The target is a polymerase beta nucleotidyltransferase domain-containing protein from Bacillales; the sequence used here may be one domain of it. The site spans a helix bearing both nonpolar and charged side chains, a short strand and the neighbouring loops and helical turns.

Target sequence: MKDERREQLLKQLRGIVTDVLDSENVQVYLFGSWARKEEKGSSDIDIAINPGDGEISPKKWLELLEKVEESTIPYNADIVDMKKVNVKLGESIKREGILWKDFKNE

The binder is a 76-residue minibinder with two helices joined by a loop. At the outset it has no reliably predicted position on the target.

Starting sequence: QRDERREELAEYRSLVPRLLRLFARKYSRYRRKRRRGRDYFGDNDDDGYRRRSYFDFLLEIILKLIDGAVRAEQQQ

Structure prediction before any mutation:
Amino acid sequence: MKDERREQLLKQLRGIVTDVLDSENVQVYLFGSWARKEEKGSSDIDIAINPGDGEISPKKWLELLEKVEESTIPYNADIVDMKKVNVKLGESIKREGILWKDFKNE
Amino acid sequence: QRDERREELAEYRSLVPRLLRLFARKYSRYRRKRRRGRDYFGDNDDDGYRRRSYFDFLLEIILKLIDGAVRAEQQQ
């Protein structure tokens, strides 16, 4: 896959996710093979949400999942809650992930 | 007030079918990928580890919505 098409797809996905979560005080990471530039043609795009000390309502989670699923991006995107992943995965995301959105500073 | 509780229950009840439809679409796509696994000659990338966690997360959301609906009904 050409680098330009890859970046366009990721920019589109990032826009969808950050727009839905605009009002939330959360971090958003791209992780997994796409963050490492090791994706295969069938690789899922992996996104992690870190709510920190807060939480995201079930309704907001549903909105996020629906908007991403309804997008025209031709890859499956899996969204995980960093509060619900095991410690090893959580550390890997923070170490290797690409930060798409950060907590709001005051 | 009973009318406010009915509205809350209706809201939770409307969310569950939407989430179940999302779950079904994700599961169907997952099954299609497994059916075509011969094109990859192996599927031991890190997807399986995260996919299991992802479905567990979806189930938790479903359970939270059901719990909310049950609590709203019991408060009538």
């Amino acid at each position: 896959m050409k680098d330009e098409r890859r970046e366009q797809l990721l920019k589109q996905l990032r826009g969808i996710v950050t727009d839905v979560l605009d009002s939330e005080n959360v971090q958003v990471y791209l992780f997994g093979s796409w963050a490492r530039k090791e994706e295969k043609g069938s690789s899922d795009i992996d996104i992690a949400i870190n709510p920190g000390d807060g939480e995201i309502s079930p309704k907001k989670w549903l909105e996020l999942l629906e908007k991403v699923e309804e997008s025209t991006i031709p890859y499956n995107a899996d969204i995980v809650d960093m509060k619900k992943v095991n410690v090893k995965l959580g550390e890997s995301i923070k170490r290797e992930g690409i930060l798409w959105k950060d907590f709001k500073n005051e | 007030q009973r009318d406010e509780r009915r509205e809350e229950l209706a809201e939770y009840r409307s969310l569950v079918p939407r989430l179940l439809r999302l779950f079904a679409r994700k599961y169907s796509r997952y099954r299609r990928k497994r059916r075509r696994g011969r094109d990859y000659f192996g599927d031991n990338d890190d997807d399986g580890y995260r996919r299991r966690s992802y479905f567990d997360f979806l189930l938790e959301i479903i359970l939270k919505l059901i719990d909310g609906a049950v609590r709203a009904e019991q408060q009538q």

All structures and outcomes described here are computed, so each verdict reflects a predicted interface and not a binding measurement. Each candidate is made from the best design so far and compared with it.

Candidate 1, R18N, scores below the starting design. The mutation replaces a long, positively charged side chain on the binder's first helix with a short, neutral amide. Neither version can be placed on the target with confidence, so no particular contact explains the loss. The binder keeps Arg18.

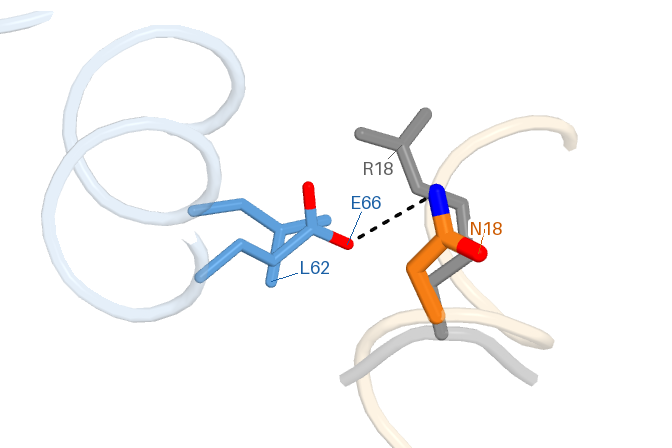
R18N near target Leu62 and Glu66, with the old side chain in gray, the new one in orange and target residues in blue. Only one of the repeated predictions is pictured each time, with dashes for its possible hydrogen bonds; a bond that most other predictions lack is treated as absent in the text.

Candidate 2 carries L65M and scores about level with the starting design. On the binder's second helix, a branched leucine gives way to a more flexible methionine of similar size and nonpolar character. The binding mode is as uncertain after the swap as before, and the mutation is not kept.

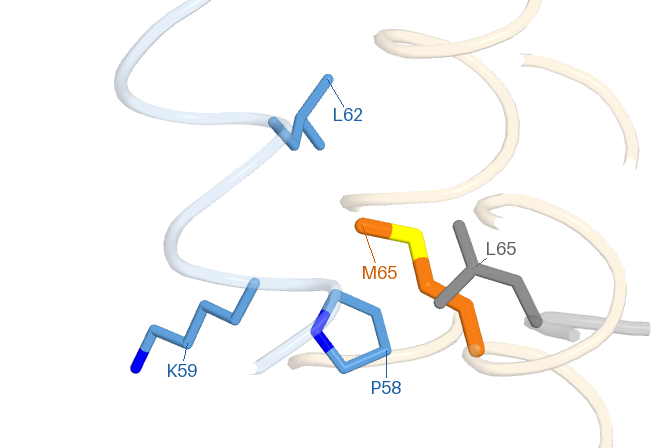
Binder mutation L65M beside target Pro58, Lys59 and Leu62.

Candidate 3, E11A+F57R, is expected to reduce affinity. It removes an acid from the first helix and replaces an aromatic ring on the second with arginine, so both mutations make the binder more positive. There is still no dependable model of the complex, and the two effects cannot be separated. The starting design remains the best so far.

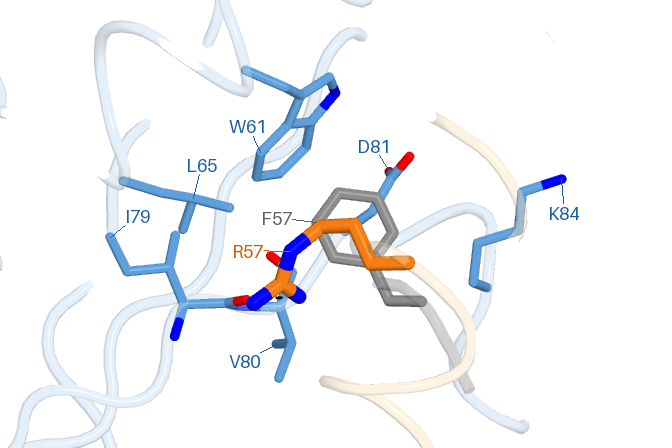
F57R among target Trp61, Leu65, Ile79, Val80, Asp81 and Lys84.

Candidate 4, F57Q+I61L, is expected to enhance affinity. The binder now takes up a defined position on the target, with both of these second-helix residues at the interface. Binder Gln57 lies against target Val80, Asp81 and Lys84 and hydrogen-bonds to the backbone of the latter two, which a phenylalanine side chain cannot do. Binder Leu61 rests on target Pro58 and Trp61, a nonpolar surface that may fit leucine better than isoleucine, which branches closer to the backbone. Either mutation, or both, could be responsible. The pair is carried forward in the new best design so far.

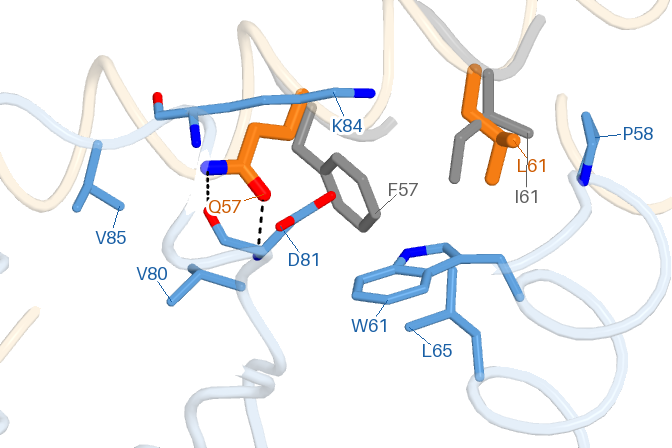
F57Q+I61L with target Pro58, Trp61, Val80, Asp81, Lys84 and their neighbours.

With R25H+Q57E, candidate 5 scores far below that design. Binder Arg25, on the first helix, had formed a salt bridge with target Glu69, which the shorter, mostly neutral histidine is poorly suited to maintain. At binder position 57, glutamate keeps the shape of glutamine but cannot donate hydrogen bonds to the target backbone, and it would bring a negative charge close to target Asp81. Either change might explain why the binder no longer has a clear placement. Both are discarded.

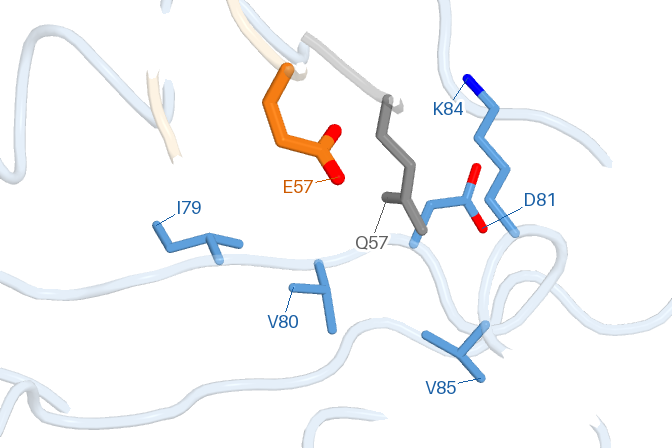
Q57E beside target Ile79, Val80, Asp81, Lys84 and Val85.

Candidate 6 combines L19I+D45S and scores below the best design so far. Before the change, Leu19 on the binder's first helix sits against target Leu62, while Asp45 in the binder's loop only grazes target Arg36. Afterwards the complex is too uncertain for contacts to be read. Isoleucine may fit less well against Leu62, or serine may give up a weak attraction to Arg36, but the result does not distinguish the two. Neither is retained.

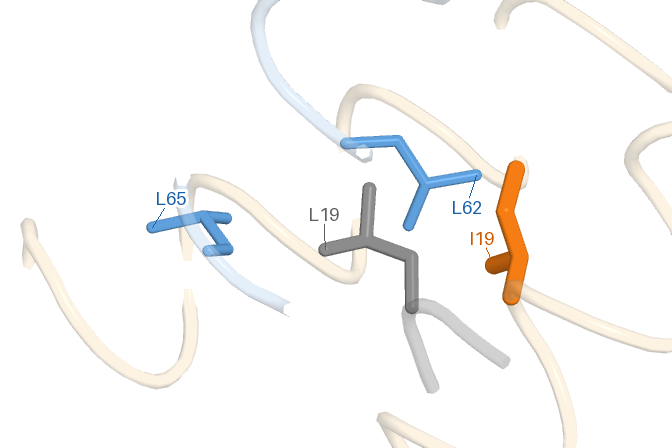
L19I next to target Leu62 and Leu65.

In candidate 7, K64Q leaves predicted affinity essentially unchanged. Binder Lys64, on the second helix, lies near another positive charge, target Lys84. Glutamine removes that pairing and touches target Pro58. The lack of benefit suggests that the repulsion costs little, perhaps because two flexible lysines can turn towards solvent. The binder keeps Lys64.

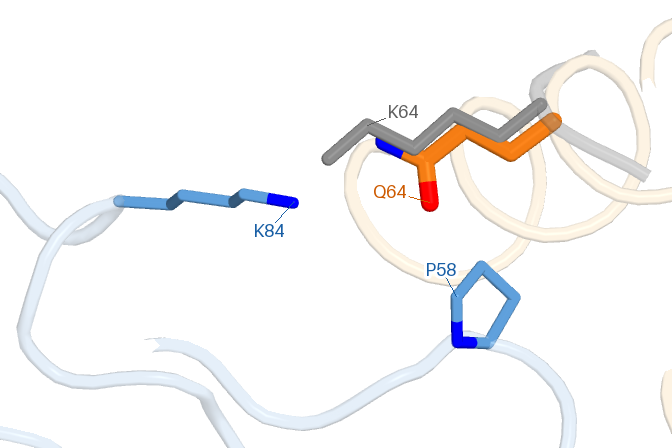
K64Q near target Pro58 and Lys84.

Candidate 8, D43Q+Q57Y, is expected to reduce affinity. Binder Asp43 had rested against target Lys40 from the loop, and binder Gln57 had hydrogen-bonded to the backbone of target Asp81 and Lys84. The mutant has no well-defined binding mode. A bulky tyrosine ring is unlikely to reproduce the geometry of the amide, although losing a negative charge beside Lys40 may also contribute. The pair is dropped.

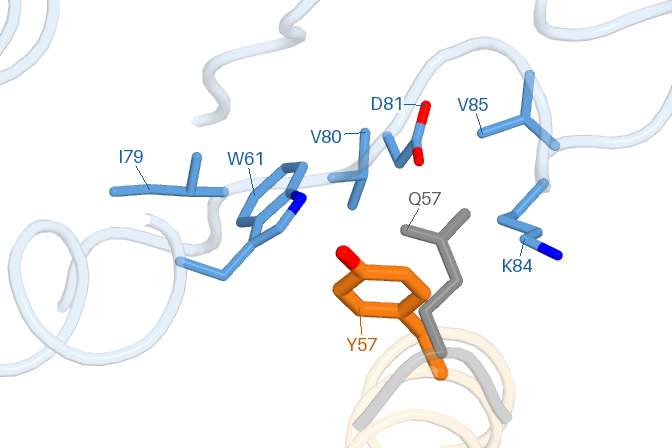
Q57Y among target Trp61, Ile79, Val80, Asp81, Lys84 and Val85.

Candidate 9 introduces L58E and scores far below the best design so far. Binder Leu58, on the second helix, makes only glancing contact with target Leu65, yet with glutamate there the binder can no longer be placed reliably. That slight contact alone does not account for so large a loss. One plausible reading is that a carboxylate is costly in a sheltered, nonpolar spot; another is that the leucine helps hold the binder's helices together. Leu58 stays.

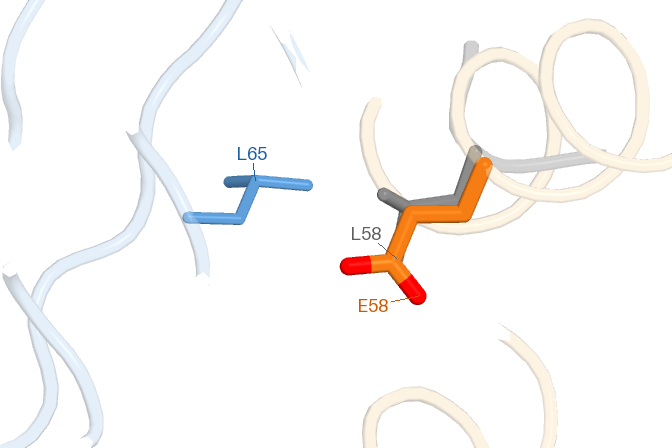
L58E beside target Leu65.

Candidate 10, R51Q, scores on a par with the best design so far. In this background, Arg51 on the binder's second helix has no persistent partner on the target, whereas glutamine hydrogen-bonds to target Asp44 and Asp78. The new bonds bring no net gain, possibly because they only replace bonds to water. The mutation is not adopted from this candidate.

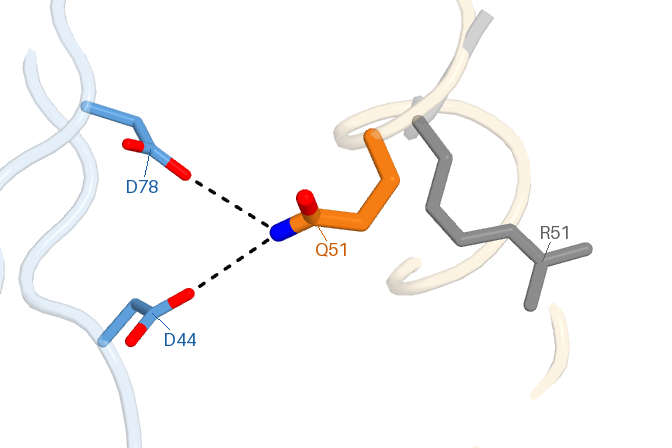
R51Q near target Asp44 and Asp78.

For candidate 11, R38A+Y49A, expected affinity stays about the same. Binder position 38, in the loop, has no lasting contact with the target as either arginine or alanine. On the second helix, trimming Tyr49 removes its contact with target Asn86, while elsewhere binder Arg51 gains a salt bridge with target Asp46. Both large side chains appear dispensable, although the new bridge could mask a small loss. The best design so far is unchanged.

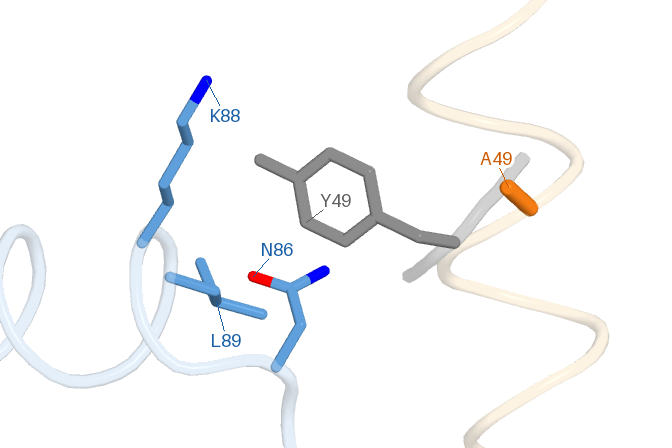
Y49A near target Asn86, Lys88 and Leu89.

Candidate 12 carries L15M and scores above the best design so far. At this position on the binder's first helix, leucine and methionine both lie against target Lys59 and Leu62. Since the partners are the same, the gain presumably comes from fit: the longer, unbranched methionine may settle more closely over Leu62 and the hydrocarbon stem of Lys59. Met15 is carried forward with Gln57 and Leu61.

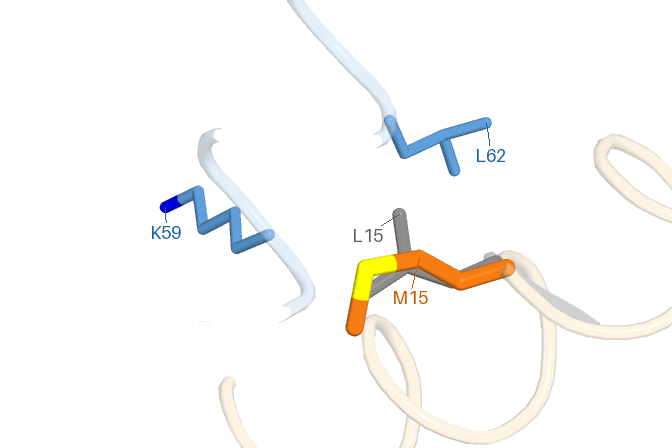
L15M beside target Lys59 and Leu62.

With D67A, candidate 13 scores about the same as this updated design. Binder position 67, on the second helix, does not engage the target before or after the mutation. Alanine generally favors a helix more than aspartate does, and binder Tyr49 picks up contact with target Asn86 in this model, but neither yields an evident advantage. Asp67 is retained.

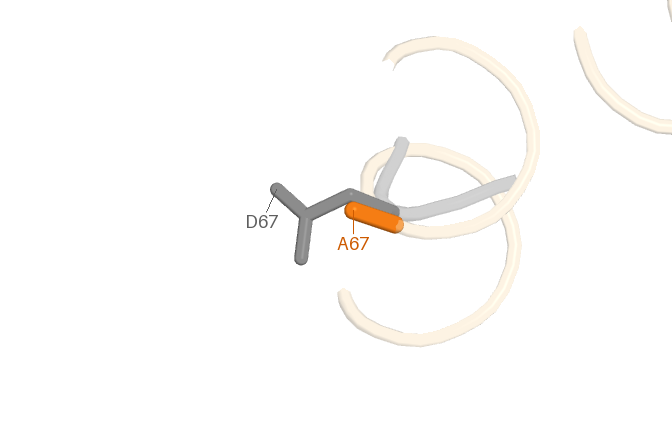
D67A on the binder, with no target residue near enough to be drawn.

Candidate 14, L22I, is expected to enhance affinity. Binder residue 22, on the first helix, nestles against target Leu65, Glu66 and Glu69 in both versions. The two side chains are isomers, so the benefit probably lies in shape, with isoleucine better matching the surface formed by Leu65 and the stems of the glutamates. The gain comes even though binder Arg29 loses a salt bridge with target Glu69. Ile22 joins the best design so far.

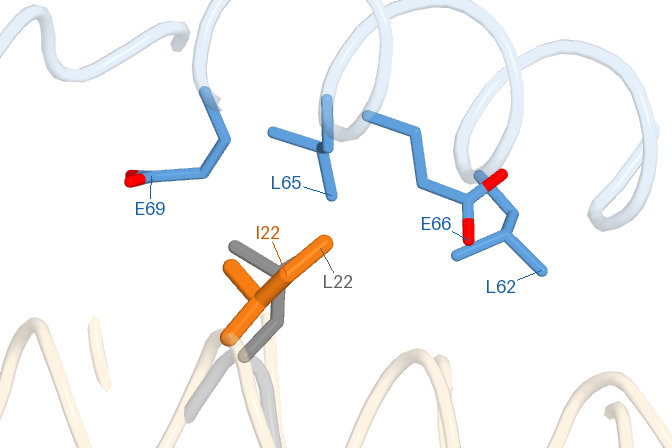
L22I among target Leu62, Leu65, Glu66 and Glu69.

Candidate 15 combines V16A+R51Q and scores above the best design so far. Binder position 16, on the first helix, makes no stable target contact as valine or alanine. Binder Arg51 by now forms salt bridges with target Asp46 and Asp78, and glutamine gives these up, only brushing Asp78. Elsewhere, binder Arg29 gains a salt bridge with target Asp44 and a hydrogen bond to the backbone of target Ser42, while binder Glu11 loses its salt bridge with target Lys59.

Removing one arginine from this acidic patch may let another settle there. However, R51Q alone made no appreciable difference in an earlier background, so the gain could depend on V16A, on the intervening mutations or on their combination. Both mutations are carried forward.

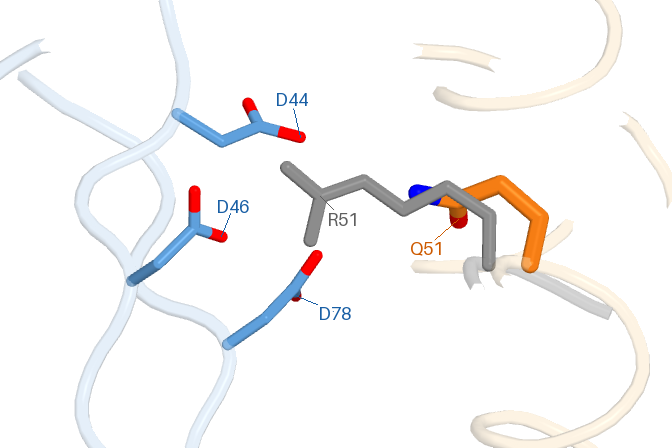
R51Q near target Asp44, Asp46 and Asp78.

Candidate 16, Y54A, is expected to reduce affinity. From the binder's second helix, Tyr54 lies across Asp78, Ile79 and Val80 of the target strand, whereas alanine reaches only Asp78. Binder Arg29 also loses its bonds to target Ser42 and Asp44, and binder Ser53 loses its hydrogen bond to the backbone of target Lys84. Binder Glu11 regains contact and a salt bridge with target Lys59, without making up the difference. The ring seems both to cover the strand and to hold the binder in register for other contacts, and Tyr54 is kept.

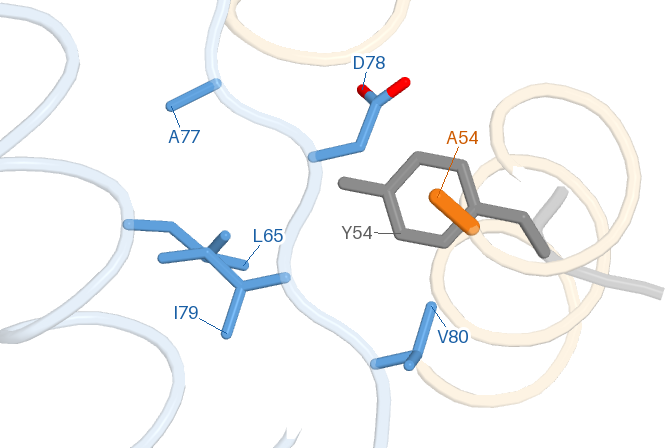
Y54A beside target Leu65, Ala77, Asp78, Ile79 and Val80.

The best design overall is candidate 15, which carries L15M+V16A+L22I+R51Q+F57Q+I61L. It scores far above the starting design, and its interface is predicted with confidence.

Final sequence: QRDERREELAEYRSMAPRLLRIFARKYSRYRRKRRRGRDYFGDNDDDGYRQRSYFDQLLELILKLIDGAVRAEQQQ

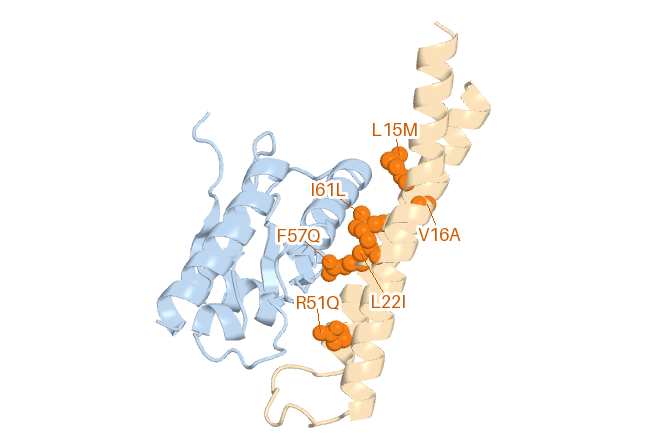
The whole final complex, with the target in pale blue, the binder in pale orange and side chains that differ from the start as orange spheres.

Against this target, the predictions favor a binder that covers the helix from target Pro58 to Glu69 with well-fitted nonpolar side chains. Binder Met15, Leu19 and Ile22 serve this purpose from the first helix, while binder Leu61 and Leu65 meet the Pro58 end from the second. Shape appears to matter, since conservative mutations at positions 15 and 22 each improve the prediction on their own. Along the target strand, the models favor a broad ring such as tyrosine at binder position 54, and a neutral glutamine at 57 that can bond to the target backbone, although position 57 is never varied alone.

Around this core, the favored design pairs opposite charges. Binder Arg18 meets target Glu66, binder Arg25 and Lys26 meet target Glu69, and binder Arg29 and Lys33 meet target Asp44, with Lys26 also reaching target Asp78. Binder Asp45 and Glu60 pair with target Arg36 and Lys84, respectively. Not every salt bridge needs preserving, as some are lost in candidates that improve. The predictions argue against glutamate in place of the binder's nonpolar Leu58, alanine at 54 and asparagine at 18 and, less certainly, against charged or aromatic side chains at 57.